Q: The target is a tRNA-specific adenosine deaminase from Phycisphaerae.

Target sequence: MTNTATDTDRTMMQRALKLATDAGASGEVPVGAVVYETASGIVLGEGVNRREIDRDPAAHAEFIAIQQACRSIGDWRLNHCSLAVTLEPCPMCAGLIVNARIGRVVYGCDDPKAGACRSLFGLTTDPRLNHRVELIPGVLAEPAAELLRAFFKDRRQRSADRPRPPTDHPPE

Starting minibinder: GLGMTAEEYKKLFEKQKKFFFRFMEDHLKEIESEEERERERRKWEDTFEAGKKIYLNILKEIQEEERQ

This is the structural model for those sequences.
């Protein structure tokens, strides 16, 4: 299994980072995702974190991008597709990735608290499951990590000034 | 943003289109049934059209950023 990013993978990560930046500017955790046909690079789905605006704990960037791609193709299977996402998928999204038969996952920074590709779990490559994913980690990882660090630093400062009921500490 | 101009993105998409239809034709060669081949061709063509709509939205976004 090759773990080397292609020029297409890097371009898609740049797009995902742009989407993540826009989500952060609107108050969402800055995670962006792009689903593309692996051989050609044609984009079939895009997503940003929308948990707050949709009031939906499942509205992760990967989830939204995968749903759009399935609708674009007219099929629930994405085995000829790659997913580029700025943050290592959580267990929910890792499960969806396996269920959707996604061939390759390109991701930015690791999520040490909830990452399910290699940090806490290895769900996408677990041989007991009926599908295994090619992983290409660390693509544009530092820009992705910096965006998250800046977002959570600002959120902690706002919480210190005006405390509010706790929310889950998001890995995404 | 994307790290490319609108003109560069147009060129990239034309390259992607050529690869997409080349891979489609290679895939279709492996299908013996004419009926299955035509069903699969339509699925690939519909997929391309869906991807083209997304491309056009991204292109418009880049063009708007260039005017700003």
């Amino acid at each position: 299994m090759t773990n080397t990013a292609t020029d297409t993978d890097r371009t898609m990560m740049q797009r995902a980072l742009k989407l993540a930046t826009d989500a952060g500017a609107s108050g969402e955790v800055p995670v962006g995702a792009v689903v593309y046909e692996t051989a050609s690079g044609i984009v079939l789905g895009e997503g940003v974190n929308r948990r707050e605006i949709d009031r939906d704990p499942a509205a992760h960037a990967e989830f939204i991008a995968i749903q759009q791609a399935c609708r674009s193709i007219g099929d629930w299977r994405l085995n000829h597709c790659s997913l580029a996402v700025t943050l290592e998928p959580c267990p929910m999204c890792a499960g969806l990735i396996v269920n959707a038969r996604i061939g390759r996952v390109v991701y930015g920074c690791d999520d040490p608290k909830a990452g399910a590709c290699r940090s806490l779990f290895g769900l996408t490559t677990d041989p007991r499951l009926n599908h295994r994913v090619e992983l290409i980690p660390g693509v544009l990882a530092e820009p992705a990590a910096e965006l998250l660090r800046a977002f959570f630093k600002d959120r902690r400062q706002r919480s210190a000034d005006r405390p509010r009921p706790p929310t889950d500490h998001p890995p995404e | 943003g994307l790290g490319m101009t609108a003109e560069e993105y147009k060129k990239l998409f034309e390259k992607q289109k050529k690869f997409f239809f080349r891979f489609m034709e290679d895939h279709l060669k492996e299908i013996e049934s004419e009926e299955e081949r035509e069903r699969e061709r339509r699925k690939w063509e519909d997929t391309f059209e869906a991807g083209k709509k997304i491309y056009l939205n991204i292109l418009k976004e880049i063009q708007e950023e260039e005017r700003q």

A: The structures here are model-generated, and the binding effects are predicted from them, not measured.

Q: Binder F19, in helix 1, rests against target S40. What happens to binding with F19V?

A: Predicted binding gets far weaker than for the start, which remains the running best. The mutant cannot be placed reliably on the target, so its contacts offer no explanation.

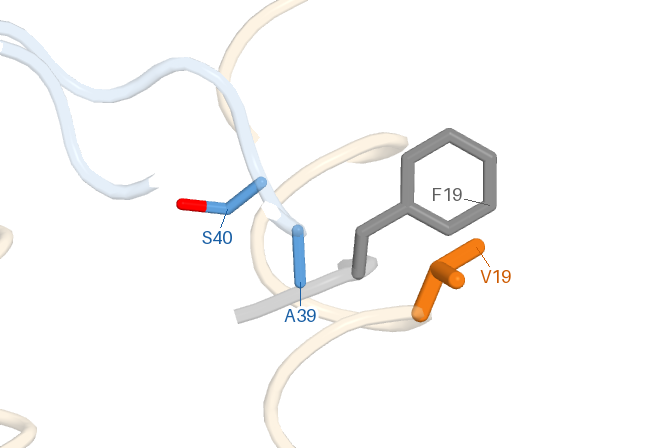
F19V laid onto the starting pose, with the old side chain gray, the new one orange and target A39 and S40 blue. Dashes in these pictures mark polar contacts in a single prediction; some don't hold up in repeat predictions, and the text doesn't count them.

Q: Next door, F20 lies against target loop residues S40 and I42. Does binding rise after F20T?

A: No, it is predicted to fall sharply, and no dependable binding mode emerges. Small, polar threonine probably cannot cover the target's hydrophobic I42 as the ring does.

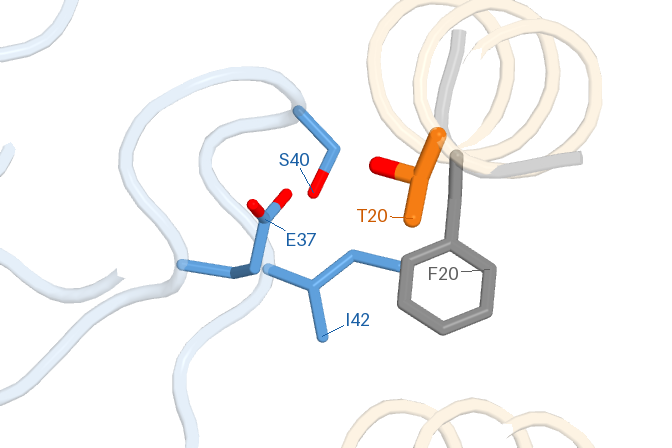
F20T superimposed on the starting pose, beside target E37, S40 and I42.

Q: L2, in the binder's N-terminal loop, leans on target R15. Is binding preserved in L2T?

A: No, predicted binding is greatly reduced. T2 only grazes target Q14 and R15, suggesting that leucine's longer nonpolar side chain is needed to lie along that helix.

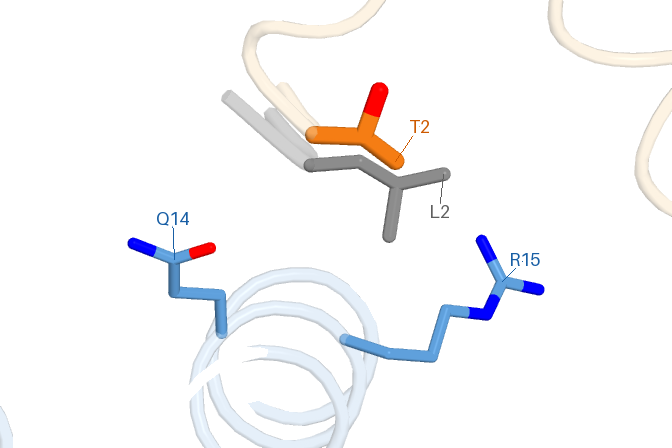
L2T beside target Q14 and R15.

Q: M4, in the same binder loop, just brushes target T11. Does M4R leave binding intact?

A: No, it severely impairs predicted binding and leaves the binder's placement uncertain. A charge may be unwelcome here, though so light a contact hardly explains the loss.

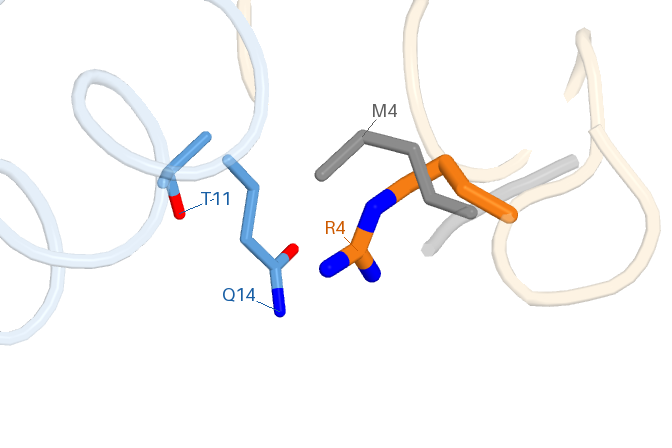
M4R laid onto the starting pose, near target T11 and Q14.

Q: Between those two, G3 has a faint contact with target Q14. What happens if we go with G3T?

A: Modelled binding gets much weaker, with no trustworthy arrangement of the complex. The loop may need a backbone shape that glycine adopts easily and branched threonine resists.

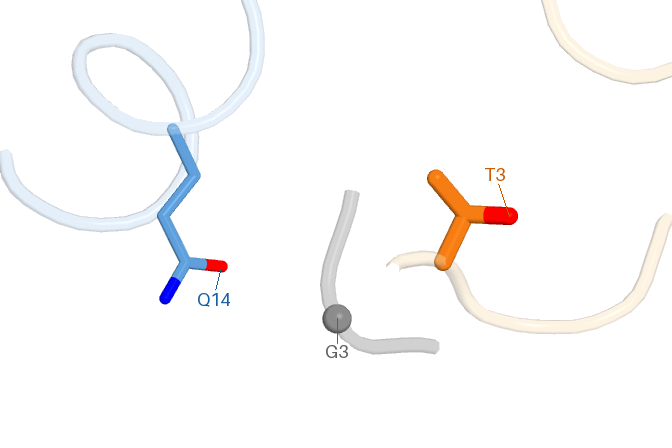
G3T overlaid on the starting pose, near target Q14.

Q: F48, in binder helix 2, sits against target I42. Does binding rise with F48Y?

A: No, it falls steeply in the prediction, and the mutant finds no convincing fit. Tyrosine adds only a hydroxyl, which may be crowded or lack a hydrogen-bond partner in this hydrophobic spot.

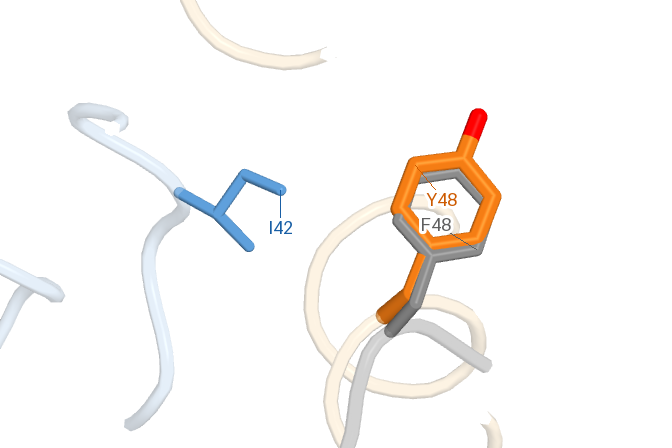
F48Y beside target I42.

Q: D46, also in helix 2, skims target S72. Is binding preserved in D46K?

A: It is predicted to be preserved and improved, so this becomes the running best. K46 still only skims S72, while binder T47 gains contact with target I73 and binder F20 loses its packing against target S40. Reversing the charge may suit the nearby acidic D75 of the target, or steady the glutamate-rich binder helix.

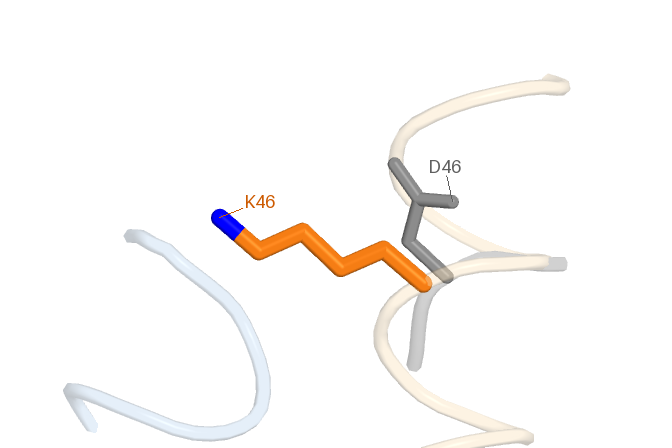
D46K, with no target residue close enough to be drawn.

Q: With K46 carried forward, binder A50 sits a turn further along, against target S72. Does A50N leave binding intact?

A: No, it badly impairs computed binding, and the docking becomes unreliable. The helices probably approach too closely here to admit asparagine.

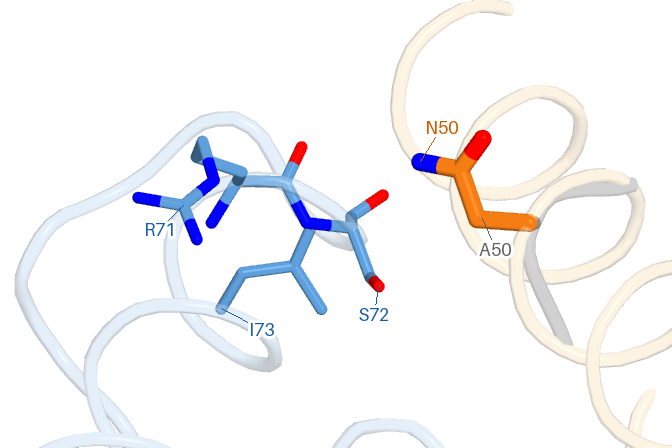
A50N laid onto the running best's pose, beside target R71, S72 and I73.

Q: K17, in binder helix 1, lightly touches target I42. What does K17Q do to binding?

A: Predicted binding gets far weaker. Q17 has no consistent target contact, although binder F20 regains target S40. These small shifts don't explain the drop; the lost positive charge may matter.

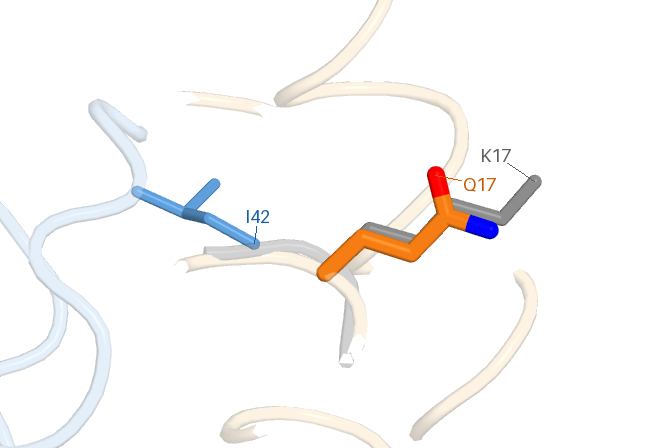
K17Q near target I42.

Q: A turn earlier, F13 also just reaches target I42. Does binding rise after F13R?

A: No, it is expected to fall a long way. R13 keeps the same marginal contact, so the cause may lie within the binder, where the ring could support packing between the helices.

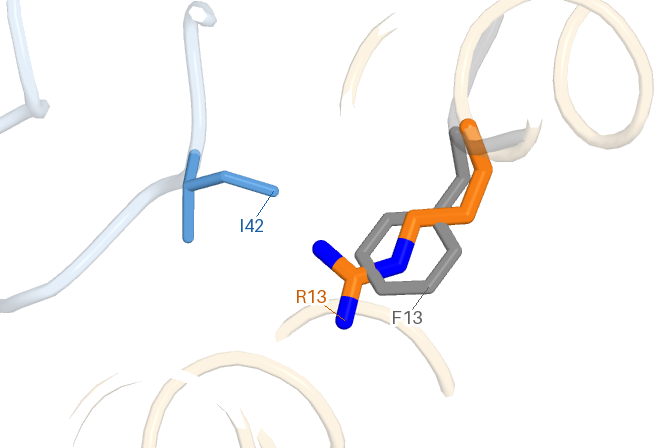
F13R near target I42.

Q: In the running best, F23 of helix 1 only grazes target E37 and A39. Is binding preserved in F23R?

A: Preserved and improved, by prediction, so R23 joins K46 in the running best. R23 forms a salt bridge with target E37 and rests against target A39, as binder F19 now does too. Binder E61 comes near the like-charged target D22. A polar side chain plausibly suits this acidic edge better than a poorly packed ring.

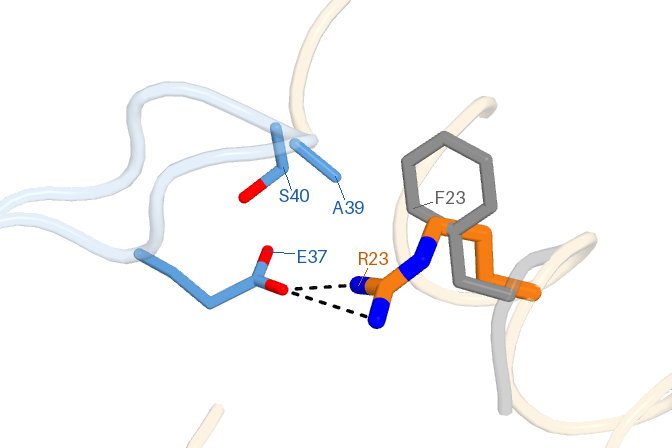
F23R beside target E37, A39 and S40.

Q: Binder F19 now lies against both A39 and S40 of the target. Does F19V leave binding intact on this background?

A: Yes, and it improves predicted binding, so V19 is carried forward. Valine keeps only the S40 contact, which doesn't explain the gain. The same mutation fares very badly on the starting design, so K46, R23 or both apparently change what position 19 needs.

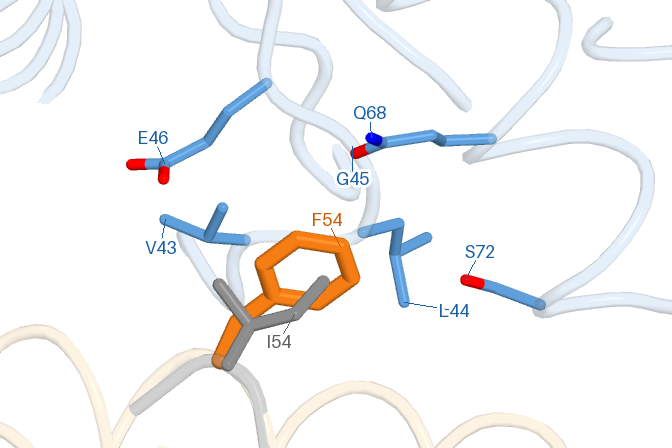
F19V beside target A39 and S40.

Q: I54, in binder helix 2, nestles against target V43, L44 and E46. What happens to binding with I54F?

A: Nothing really; it's predicted to be roughly unchanged, and the running best keeps I54. F54 retains those contacts and reaches target G45 and Q68, but binder I58 loses target E46. The gains and the loss may cancel.

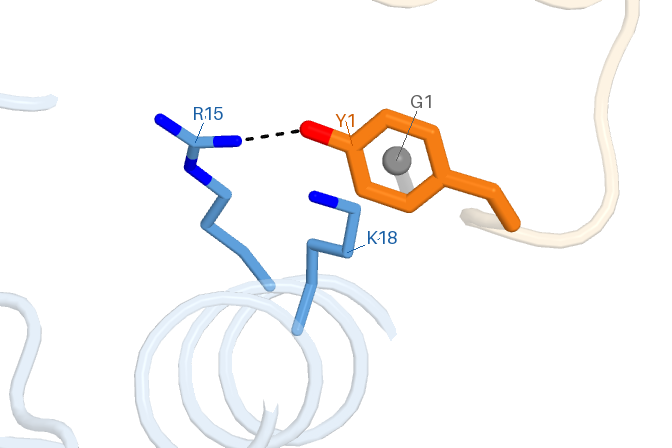
I54F among target V43, L44, G45, E46, Q68 and S72.

Q: G1, at the tip of the binder's loop, makes glancing contact with target Q14, R15 and K18. Does binding rise after G1Y?

A: No, predicted binding falls. Y1 hydrogen-bonds to target R15 and lies against R15 and K18. However, binder L2 loses target T11 and binder Q16 loses target I42, while binder E61 moves away from target D22. The ring may shift the binder enough to cost more packing than it adds.

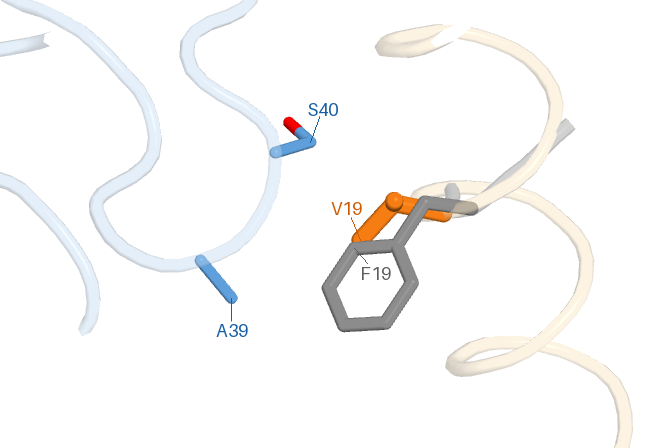
G1Y beside target R15 and K18.

Q: Binder R23 pairs with target E37 and rests on target A39. Is binding preserved in R23G?

A: Yes, it is essentially preserved in the model, and the running best keeps R23. G23 makes no lasting target contact, so the salt bridge seems dispensable, at least alongside V19. The benefit of F23R may owe more to removing phenylalanine than to adding arginine.

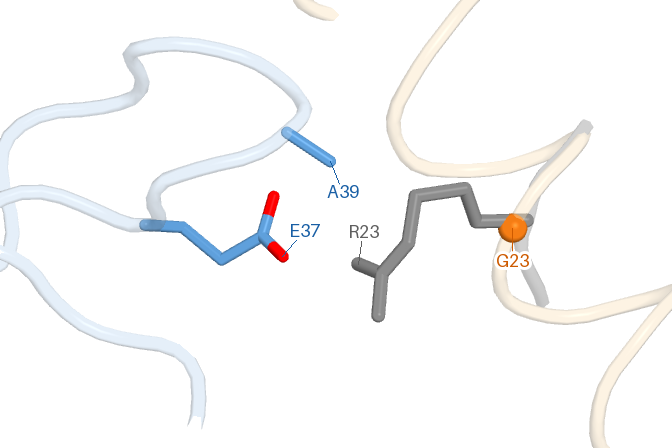
R23G near target E37 and A39.

Q: Back to binder I54, against target V43, L44 and E46. Does I54D leave binding intact?

A: No, it heavily impairs predicted binding, with no credible bound position. Aspartate would put a negative charge against hydrophobic residues and beside target E46. Since isoleucine and phenylalanine fare alike, nonpolar character probably matters more than exact shape.

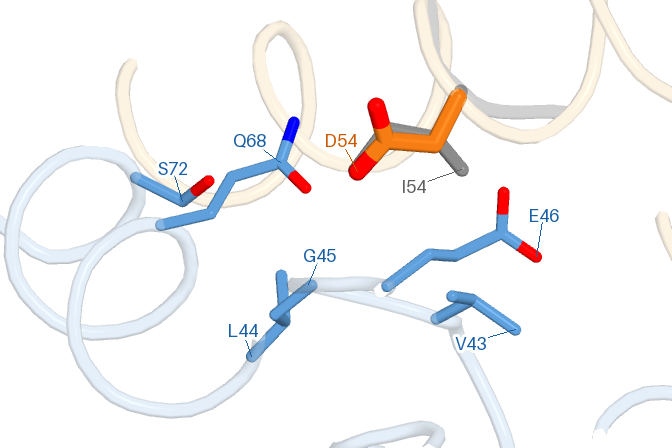
I54D superimposed on the running best's pose, among target V43, L44, G45, E46, Q68 and S72.

Q: Which design comes out best overall?

A: D46K+F23R+F19V, which is predicted to bind far better than the start and has a confidently modelled interface.

Final sequence: GLGMTAEEYKKLFEKQKKVFFRRMEDHLKEIESEEERERERRKWEKTFEAGKKIYLNILKEIQEEERQ

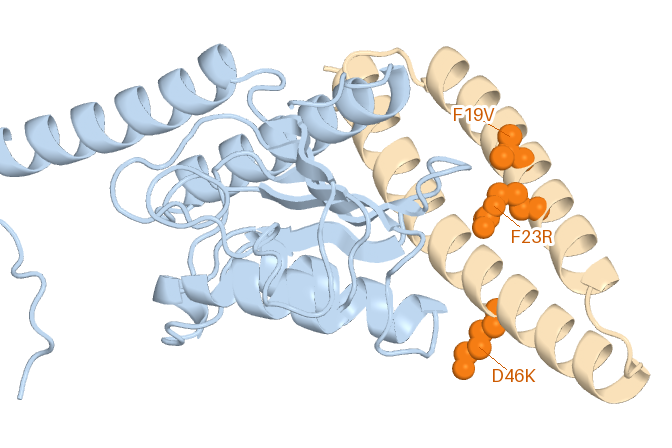
The whole final complex, with the target pale blue, the binder pale orange and binder V19, R23 and K46 as orange spheres.

Q: What does this target want from a binder?

A: The predictions favor hydrophobic cover for target I42, V43 and L44: phenylalanines at binder positions 20 and 48, and isoleucine or phenylalanine at 54. They also favor a small alanine at 50 against target S72, and leucine at 2 against target T11 and R15.

Around these, binder Q16 hydrogen-bonds to the backbone of target G41, and binder K43, E61 and E65 pair with target D75, R15 and K18 respectively, though no mutant tests those binder positions. Lysine is favored over aspartate at binder position 46, arginine and glycine do about equally well at 23, and valine is favored at 19 once K46 and R23 are present.

The predictions argue against polar groups on the hydrophobic patch, extra bulk at binder positions 1, 3 and 50, and treating binder M4, F13 or K17 as free to change just because they make so little contact with the target.